# A helical minibinder against TVG1061681

The surface covered by this binder lies on TVG1061681, a protein from Thermoplasma volcanium, where a helix runs beside a stretch of β-strand. It combines charged side chains with aromatic and other nonpolar ones.

Target sequence: MALHIPPPLRKMQKSSFMYKYERKVNGTVEEVYGKLFTELKKRGYVVLSYIDVAQILKNALKKDVDPYYILNVCKPSAADEILSVSRDYGLFLPCKIVLKGEGDKVTISMQYVSTQINDYMGQDGNVAVKYEKEIEEAIKDI

Starting binder sequence: MREEAVEQTRRILRLEQEAVTKEERREVLKAIEEAIEFVEKNMKDEAGRDFLEFFKDLYDYYENLYFN

Predicted starting complex, target first:
Amino acid sequence: MALHIPPPLRKMQKSSFMYKYERKVNGTVEEVYGKLFTELKKRGYVVLSYIDVAQILKNALKKDVDPYYILNVCKPSAADEILSVSRDYGLFLPCKIVLKGEGDKVTISMQYVSTQINDYMGQDGNVAVKYEKEIEEAIKDI
Amino acid sequence: MREEAVEQTRRILRLEQEAVTKEERREVLKAIEEAIEFVEKNMKDEAGRDFLEFFKDLYDYYENLYFN
């Protein structure tokens, strides 16, 4: 069997840098959460849950780390459409937004589900693109 | 005042995450109401308007979630 070995994974494809959207803003993670909650709600998105990672590490390990929230964000009609293409796409849902605090600034990071579908499953992730842009616009409007 | 609104945000989110009983969920709504009152009385600037919009949206969201 002739196995065609692809290039090493550590050699980055330039086009793969679009795996996330990031924006750095002033404020605390709580303030950014509040502004984002409001902007997401305008577009039909809800925060289903959040994880306060810094609090978990403080409680479990007695470690003080910079503020870090993981948000699970969902628009039900978007989830319905995406899952109708493949139920396996649920492995990348709900959309994750990470709020990374440092000093008086927060980096907001959103992973592109379309890229996860493309890169990990070798499938066309286009079904997710318009929803990613809606969330990106909510982040831009903070 | 801004720091107090940030702390009330943290408290509300924590209470909601831990709430499972009807009484605990009622406490979440009460905490949000208290935060709204605090902002209305003490924060007349842009930050106060931002917090007020957020807390009102948050109240509406959890009230609907708990009753539906």

The target's helix presents acidic Glu30 and Glu31, aromatic Tyr33 and Phe37, and basic Lys35 and Lys41, while its strand adds Val46 and Tyr50. The 68-residue binder meets them with its first and third helices. All structures and binding effects described here are computed, and none has been observed experimentally.

Each candidate is built from, and compared with, the baseline: the best design so far, initially the starting sequence.

## Candidate 1: position 60

Carrying glutamate in place of Asp60, the binder is predicted to bind about as well as the baseline. The aspartate, in the third helix, has no lasting contact with the target, whereas the longer glutamate forms a salt bridge with the target's Lys41. Exposed ion pairs compete with water, which may explain why this one adds nothing evident. The baseline stands.

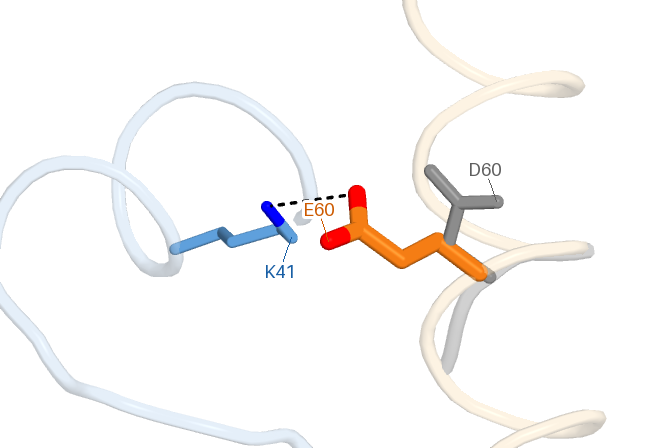
Glutamate (orange) in place of Asp60 (gray), with the target's Lys41 (blue). Throughout, dashed lines are the polar contacts of just the one model drawn; only those that persist from model to model count as bonds in the text.

## Candidate 2: positions 2, 43 and 51

After lysine replaces Arg2, glycine replaces Met43 and tyrosine replaces Phe51, the predicted affinity is far lower. In the baseline, Arg2 and Phe51 both lie against the target's Glu31, the arginine forming a salt bridge, while Met43 sits in a loop with no steady target contact. The candidate cannot be placed reliably on the target, so no single change can be blamed. All three are dropped.

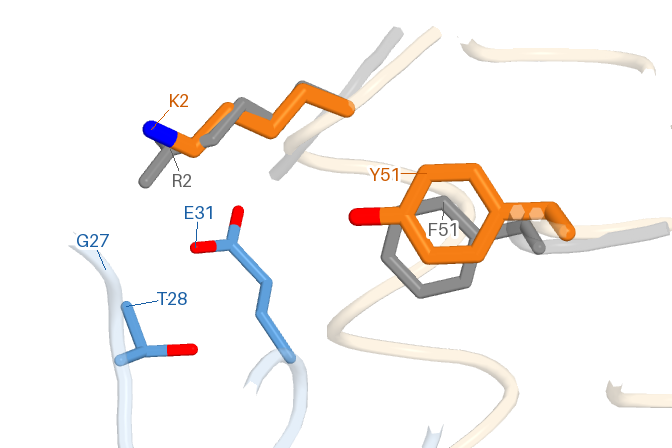
Lysine in place of Arg2 and tyrosine in place of Phe51, with the target's Gly27, Thr28 and Glu31.

## Candidate 3: position 10

With histidine in place of Arg10, the binder's modelled hold on the target loosens greatly. The arginine, in the first helix, rests against the target's Glu30 and pairs with its charge. Histidine still touches Glu30 and hydrogen-bonds to it, but is shorter and mostly neutral. Losing the salt bridge is the likely cost, and Arg10 stays.

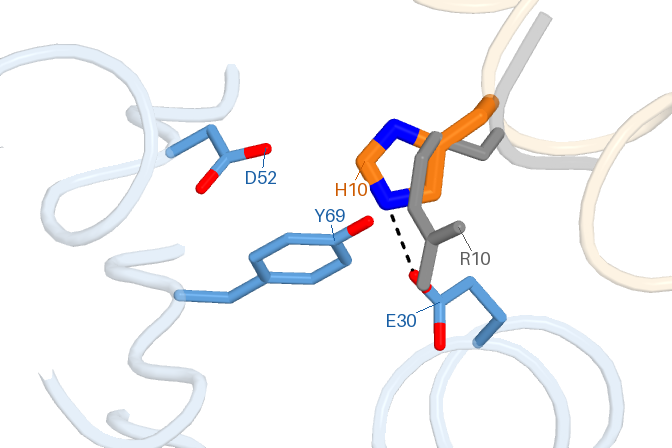
Histidine in place of Arg10, with the target's Glu30, Asp52 and Tyr69.

## Candidate 4: position 57

Carrying leucine in place of Asp57, the binder is predicted to be weaker than the baseline. This third-helix aspartate touches the target's Phe37, hydrogen-bonds to Thr38 and forms a salt bridge with Lys41. Leucine lies against Phe37 and Thr38 but can make neither polar interaction, and the binder's Asp50 also loses its salt bridge to the target's Lys35. Nonpolar contact seems a poor substitute here, so Asp57 remains.

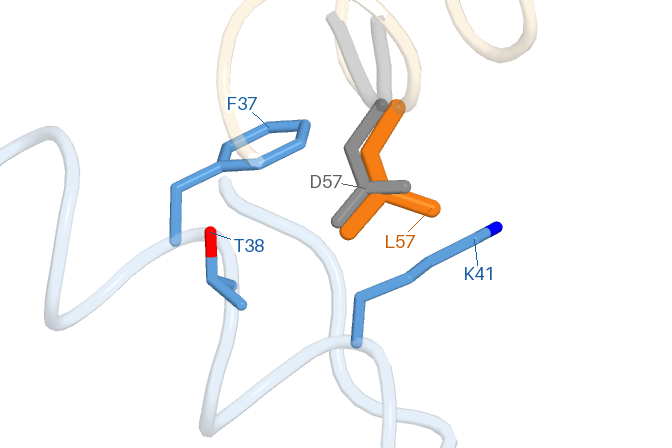
Leucine in place of Asp57, with the target's Phe37, Thr38 and Lys41.

## Candidate 5: positions 14, 58 and 61

After histidine replaces Arg14, isoleucine replaces Leu58 and alanine replaces Tyr61, the computed affinity is much lower. Arg14 only grazes the target, whereas histidine hydrogen-bonds to the target's Asp52 and contacts Gln55. Isoleucine, like leucine, meets the target's Phe37. Alanine, however, scarcely reaches Phe37, where the tyrosine covers both it and Val46. That lost packing is a plausible cause, though it is not isolated. None is kept.

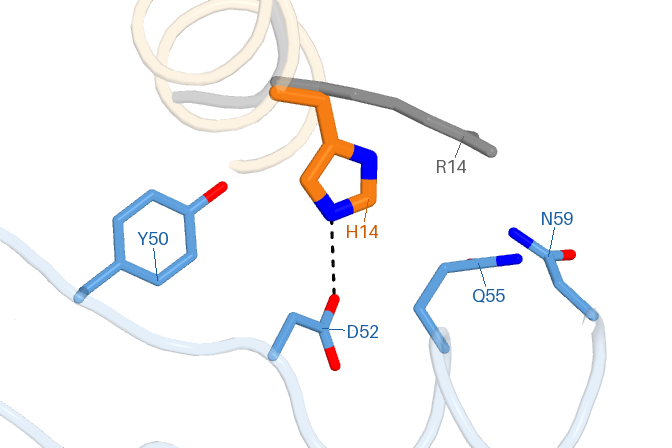
Histidine in place of Arg14, with the target's Tyr50, Asp52, Gln55 and Asn59.

## Candidate 6: position 51

With histidine in place of Phe51, the hold is predicted to loosen. The phenyl ring, on the third helix, lies against the target's Glu31, while the smaller, more polar histidine only brushes it. A broad nonpolar face probably suits this spot because glutamate offers methylene groups as well as a charge. Phe51 is retained.

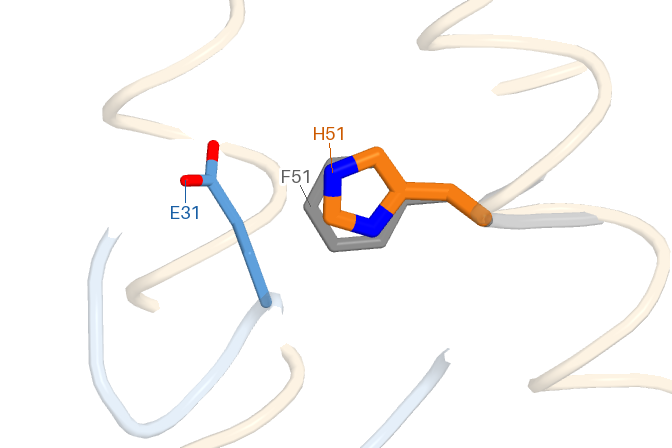
Histidine in place of Phe51, with the target's Glu31.

## Candidate 7: positions 14, 51 and 53

Carrying serine in place of Arg14, tyrosine in place of Phe51 and glutamine in place of Glu53, the binder is expected to be far weaker. The original residues respectively skim the target's Tyr50 and Gln55, rest on Glu31 and touch Thr38. No dependable bound arrangement emerges for the candidate. It shares Tyr51 with candidate 2, which casts suspicion on the added hydroxyl without proving it responsible. The baseline stands.

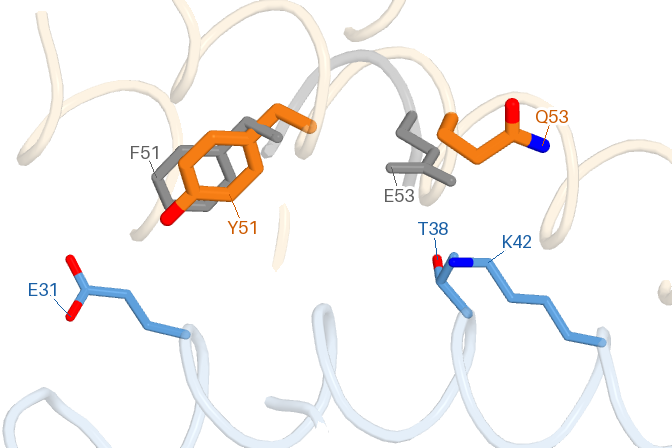
Glutamine in place of Glu53 and tyrosine in place of Phe51, with the target's Glu31, Thr38 and Lys42.

## Candidate 8: position 8

After methionine replaces Gln8, the predicted affinity is higher. Neither side chain at this first-helix position makes lasting contact with the target, so contacts do not explain the gain. Methionine may help the binder's own helices pack, but that is conjecture. This candidate becomes the baseline.

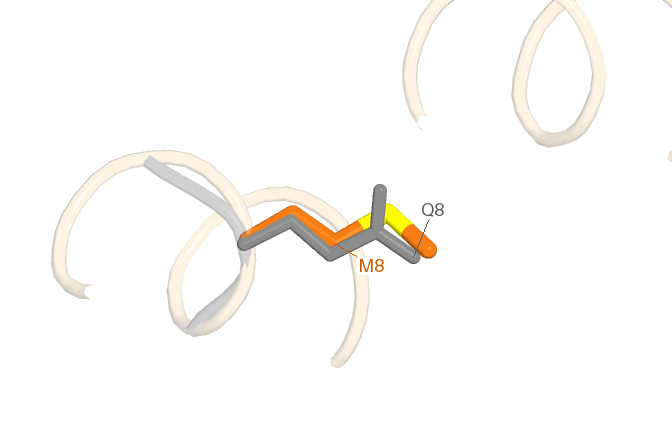
Methionine in place of Gln8, with no target residue near enough to draw.

## Candidate 9: position 54

With aspartate in place of Phe54, the modelled hold loosens sharply. From the third helix, the phenylalanine covers the target's Tyr33, Gly34 and Phe37, with the glycine leaving room for a ring to approach closely. The aspartate version finds no reliable position on the target, probably because a small, charged group cannot fill this nonpolar site. Phe54 stays.

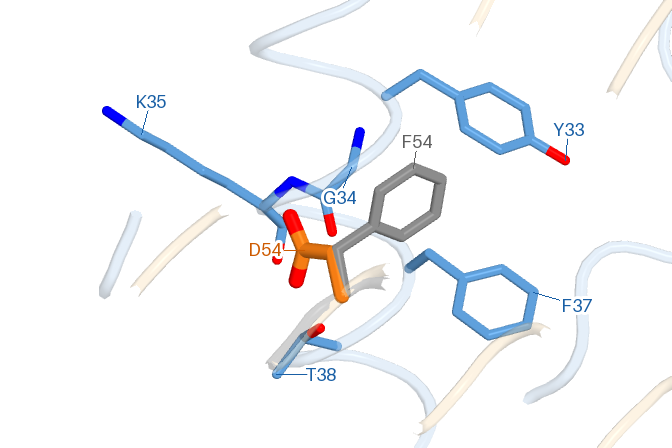
Aspartate in place of Phe54, laid onto the baseline's pose, with the target's Tyr33, Gly34, Lys35, Phe37 and Thr38.

## Candidate 10: positions 6, 50 and 58

Carrying isoleucine in place of Val6, serine in place of Asp50 and phenylalanine in place of Leu58, the binder is predicted to be stronger. Isoleucine keeps valine's contacts with the target's Glu30 and Glu31, and phenylalanine keeps leucine's with Phe37. Serine hardly reaches the target's Lys35, which the aspartate lies against. The larger nonpolar side chains may fill the interface better, but the credit belongs to the set. All three enter the baseline.

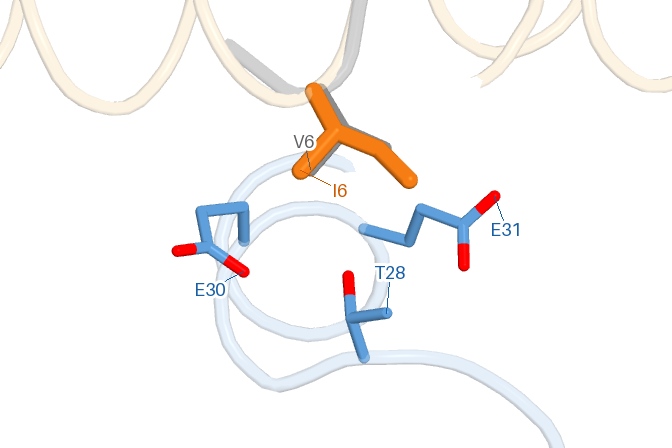
Isoleucine in place of Val6, with the target's Thr28, Glu30 and Glu31.

## Candidate 11: positions 6, 50 and 58

After valine replaces Ile6, glutamate replaces Ser50 and leucine replaces Phe58, the computed affinity is far lower. The smaller residues at 6 and 58 keep the same partners. Glutamate forms a salt bridge with the target's Lys35, and the binder's Arg14 gains a hydrogen bond to the target's Gln55. These additions may fail to offset the reduced packing, or the glutamate may itself be unfavorable. The baseline is unchanged.

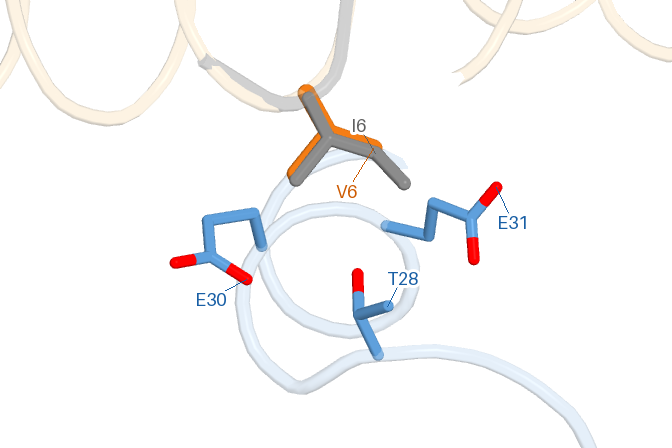
Valine in place of Ile6, with the target's Thr28, Glu30 and Glu31.

## Candidate 12: position 60

With glutamate in place of Asp60, now on the newer baseline, the predicted hold is essentially unchanged. Glutamate again bridges to the target's Lys41, where aspartate makes no steady contact. This ion pair thus appears dispensable in both backgrounds, and Asp60 remains.

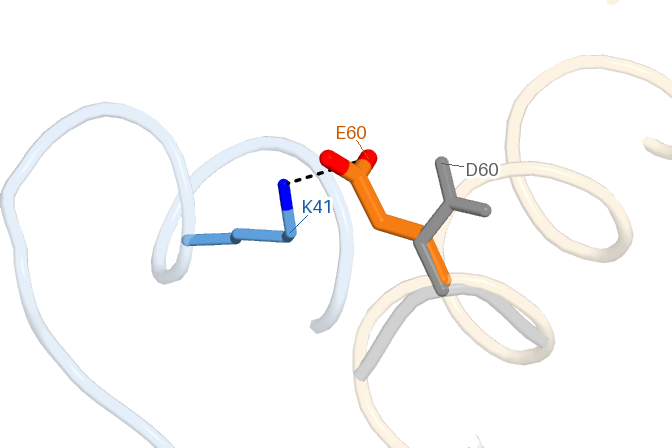
Glutamate in place of Asp60, with the target's Lys41.

## Candidate 13: position 22

Carrying glutamate in place of Lys22, the binder is expected to match the baseline. The position lies in the second helix, and neither residue engages the target, which probably explains why a charge reversal is tolerated. The change is not adopted.

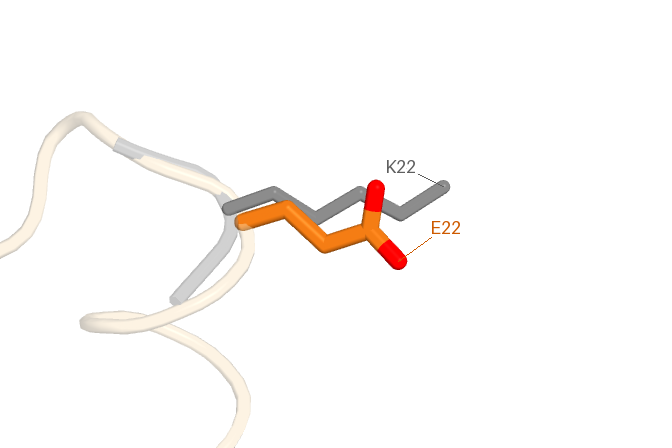
Glutamate in place of Lys22, with no target residue near enough to draw.

## Candidate 14: position 53

After glutamine replaces Glu53, the modelled affinity is about the same. Glutamate lies against the target's Thr38, and glutamine only grazes it, so neither the charge nor the close contact seems essential. This suggests that the other changes matter more in candidate 7. Glu53 stays.

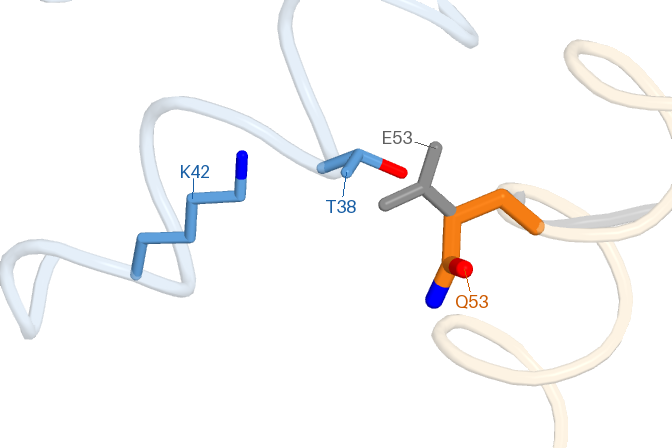
Glutamine in place of Glu53, with the target's Thr38 and Lys42.

## Candidate 15: position 17

With methionine in place of Gln17, the hold is predicted to loosen. Both side chains reach from the first helix to the target's Tyr50, but only glutamine's amide hydrogen-bonds to that residue's backbone. Leaving a backbone group without its partner is the probable penalty. Gln17 is retained.

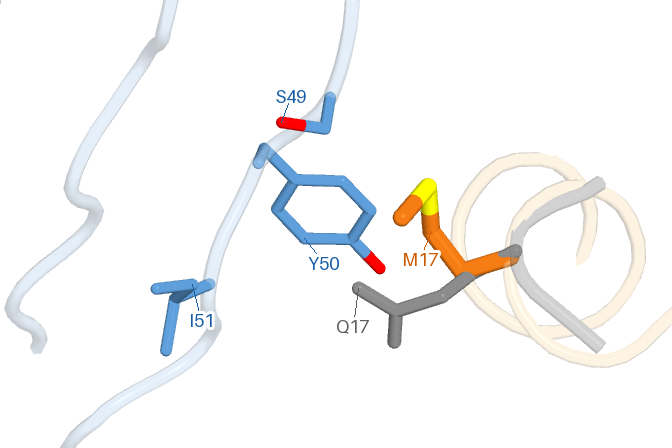
Methionine in place of Gln17, with the target's Ser49, Tyr50 and Ile51.

## Candidate 16: positions 2, 13 and 61

Carrying methionine in place of Arg2, phenylalanine in place of Leu13 and histidine in place of Tyr61, the binder is predicted to be much weaker. In the baseline, Arg2 pairs with the target's Glu31, Leu13 fits against Tyr33 and Tyr50, and Tyr61 covers Phe37 and Val46. The candidate yields no trustworthy complex. Lost charge, crowding and reduced nonpolar surface could each contribute, and all three changes are dropped.

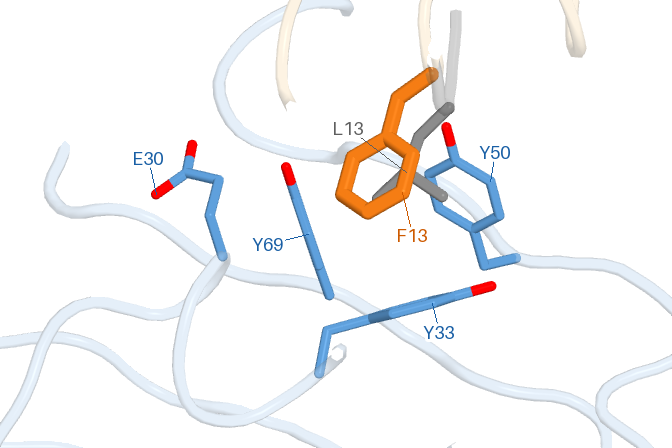
Phenylalanine in place of Leu13, with the target's Glu30, Tyr33, Tyr50 and Tyr69.

## Candidate 17: position 58

After tyrosine replaces Phe58, the computed affinity is lower. Both rings rest on the target's Phe37, so the contacts alone do not account for the loss. The extra hydroxyl may be costly to accommodate in nonpolar surroundings. Phe58 stays.

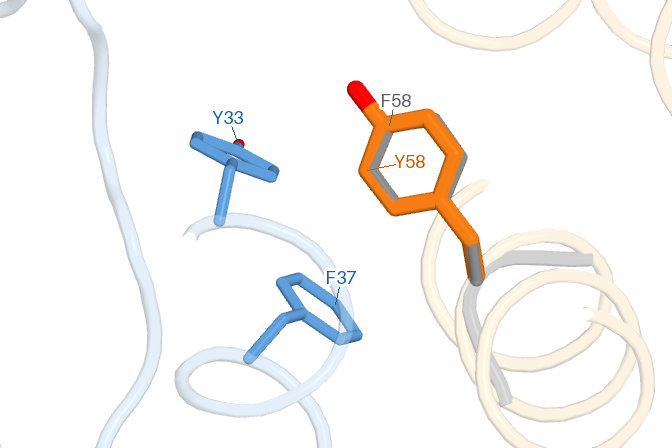
Tyrosine in place of Phe58, with the target's Tyr33 and Phe37.

## Candidate 18: position 2

With lysine in place of Arg2, the modelled hold loosens. Either residue forms a salt bridge with the target's Glu31, so charge alone seems insufficient. Arginine's flat guanidinium group may engage the carboxylate with better geometry. Arg2 is kept.

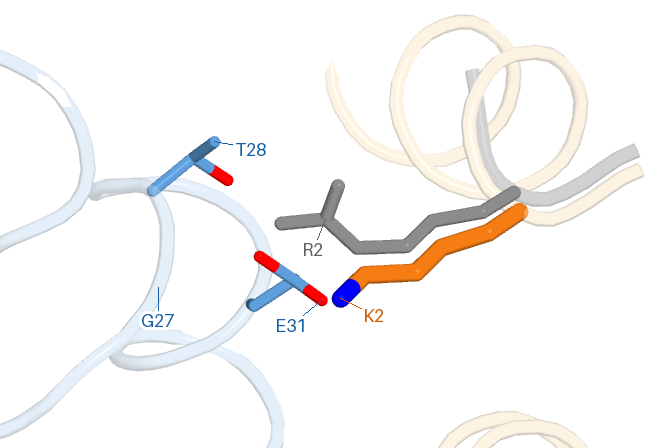
Lysine in place of Arg2, with the target's Gly27, Thr28 and Glu31.

## The resulting design and its target

The best design overall is candidate 10, which differs from the start by Ile6, Met8, Ser50 and Phe58. It is predicted to bind far better than the starting binder, through a confidently modelled interface.

Final binder sequence: MREEAIEMTRRILRLEQEAVTKEERREVLKAIEEAIEFVEKNMKDEAGRSFLEFFKDFYDYYENLYFN

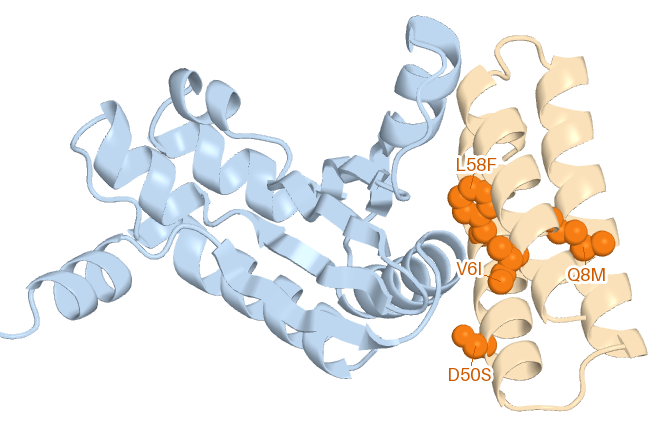
The whole final complex, with the target pale blue, the binder pale orange and the side chains that differ from the start as orange spheres.

On the binder's first helix, the predictions favor arginines at 2 and 10, facing the target's Glu31 and Glu30, and glutamine at 17, bonding to the backbone of the target's Tyr50. Leucine at 13 covers the target's Tyr33 and Tyr50, although it is never varied alone.

On the third helix, they favor phenylalanine at 51 against the target's Glu31, phenylalanine at 54 over Tyr33, Gly34 and Phe37, and aspartate at 57 beside Thr38 and Lys41. Support for the binder's Tyr61, and for Ile6, Ser50 and Phe58 over the starting residues, comes only from combined changes. Methionine at 8 is favored without touching the target.

The predictions disfavor charge at 54, histidine at 10 or 51, lysine at 2, a hydroxyl on the ring at 58, and nonpolar replacements at 17 or 57. An additional salt bridge to the target's Lys35 or Lys41 is not, by itself, a sign of stronger predicted binding.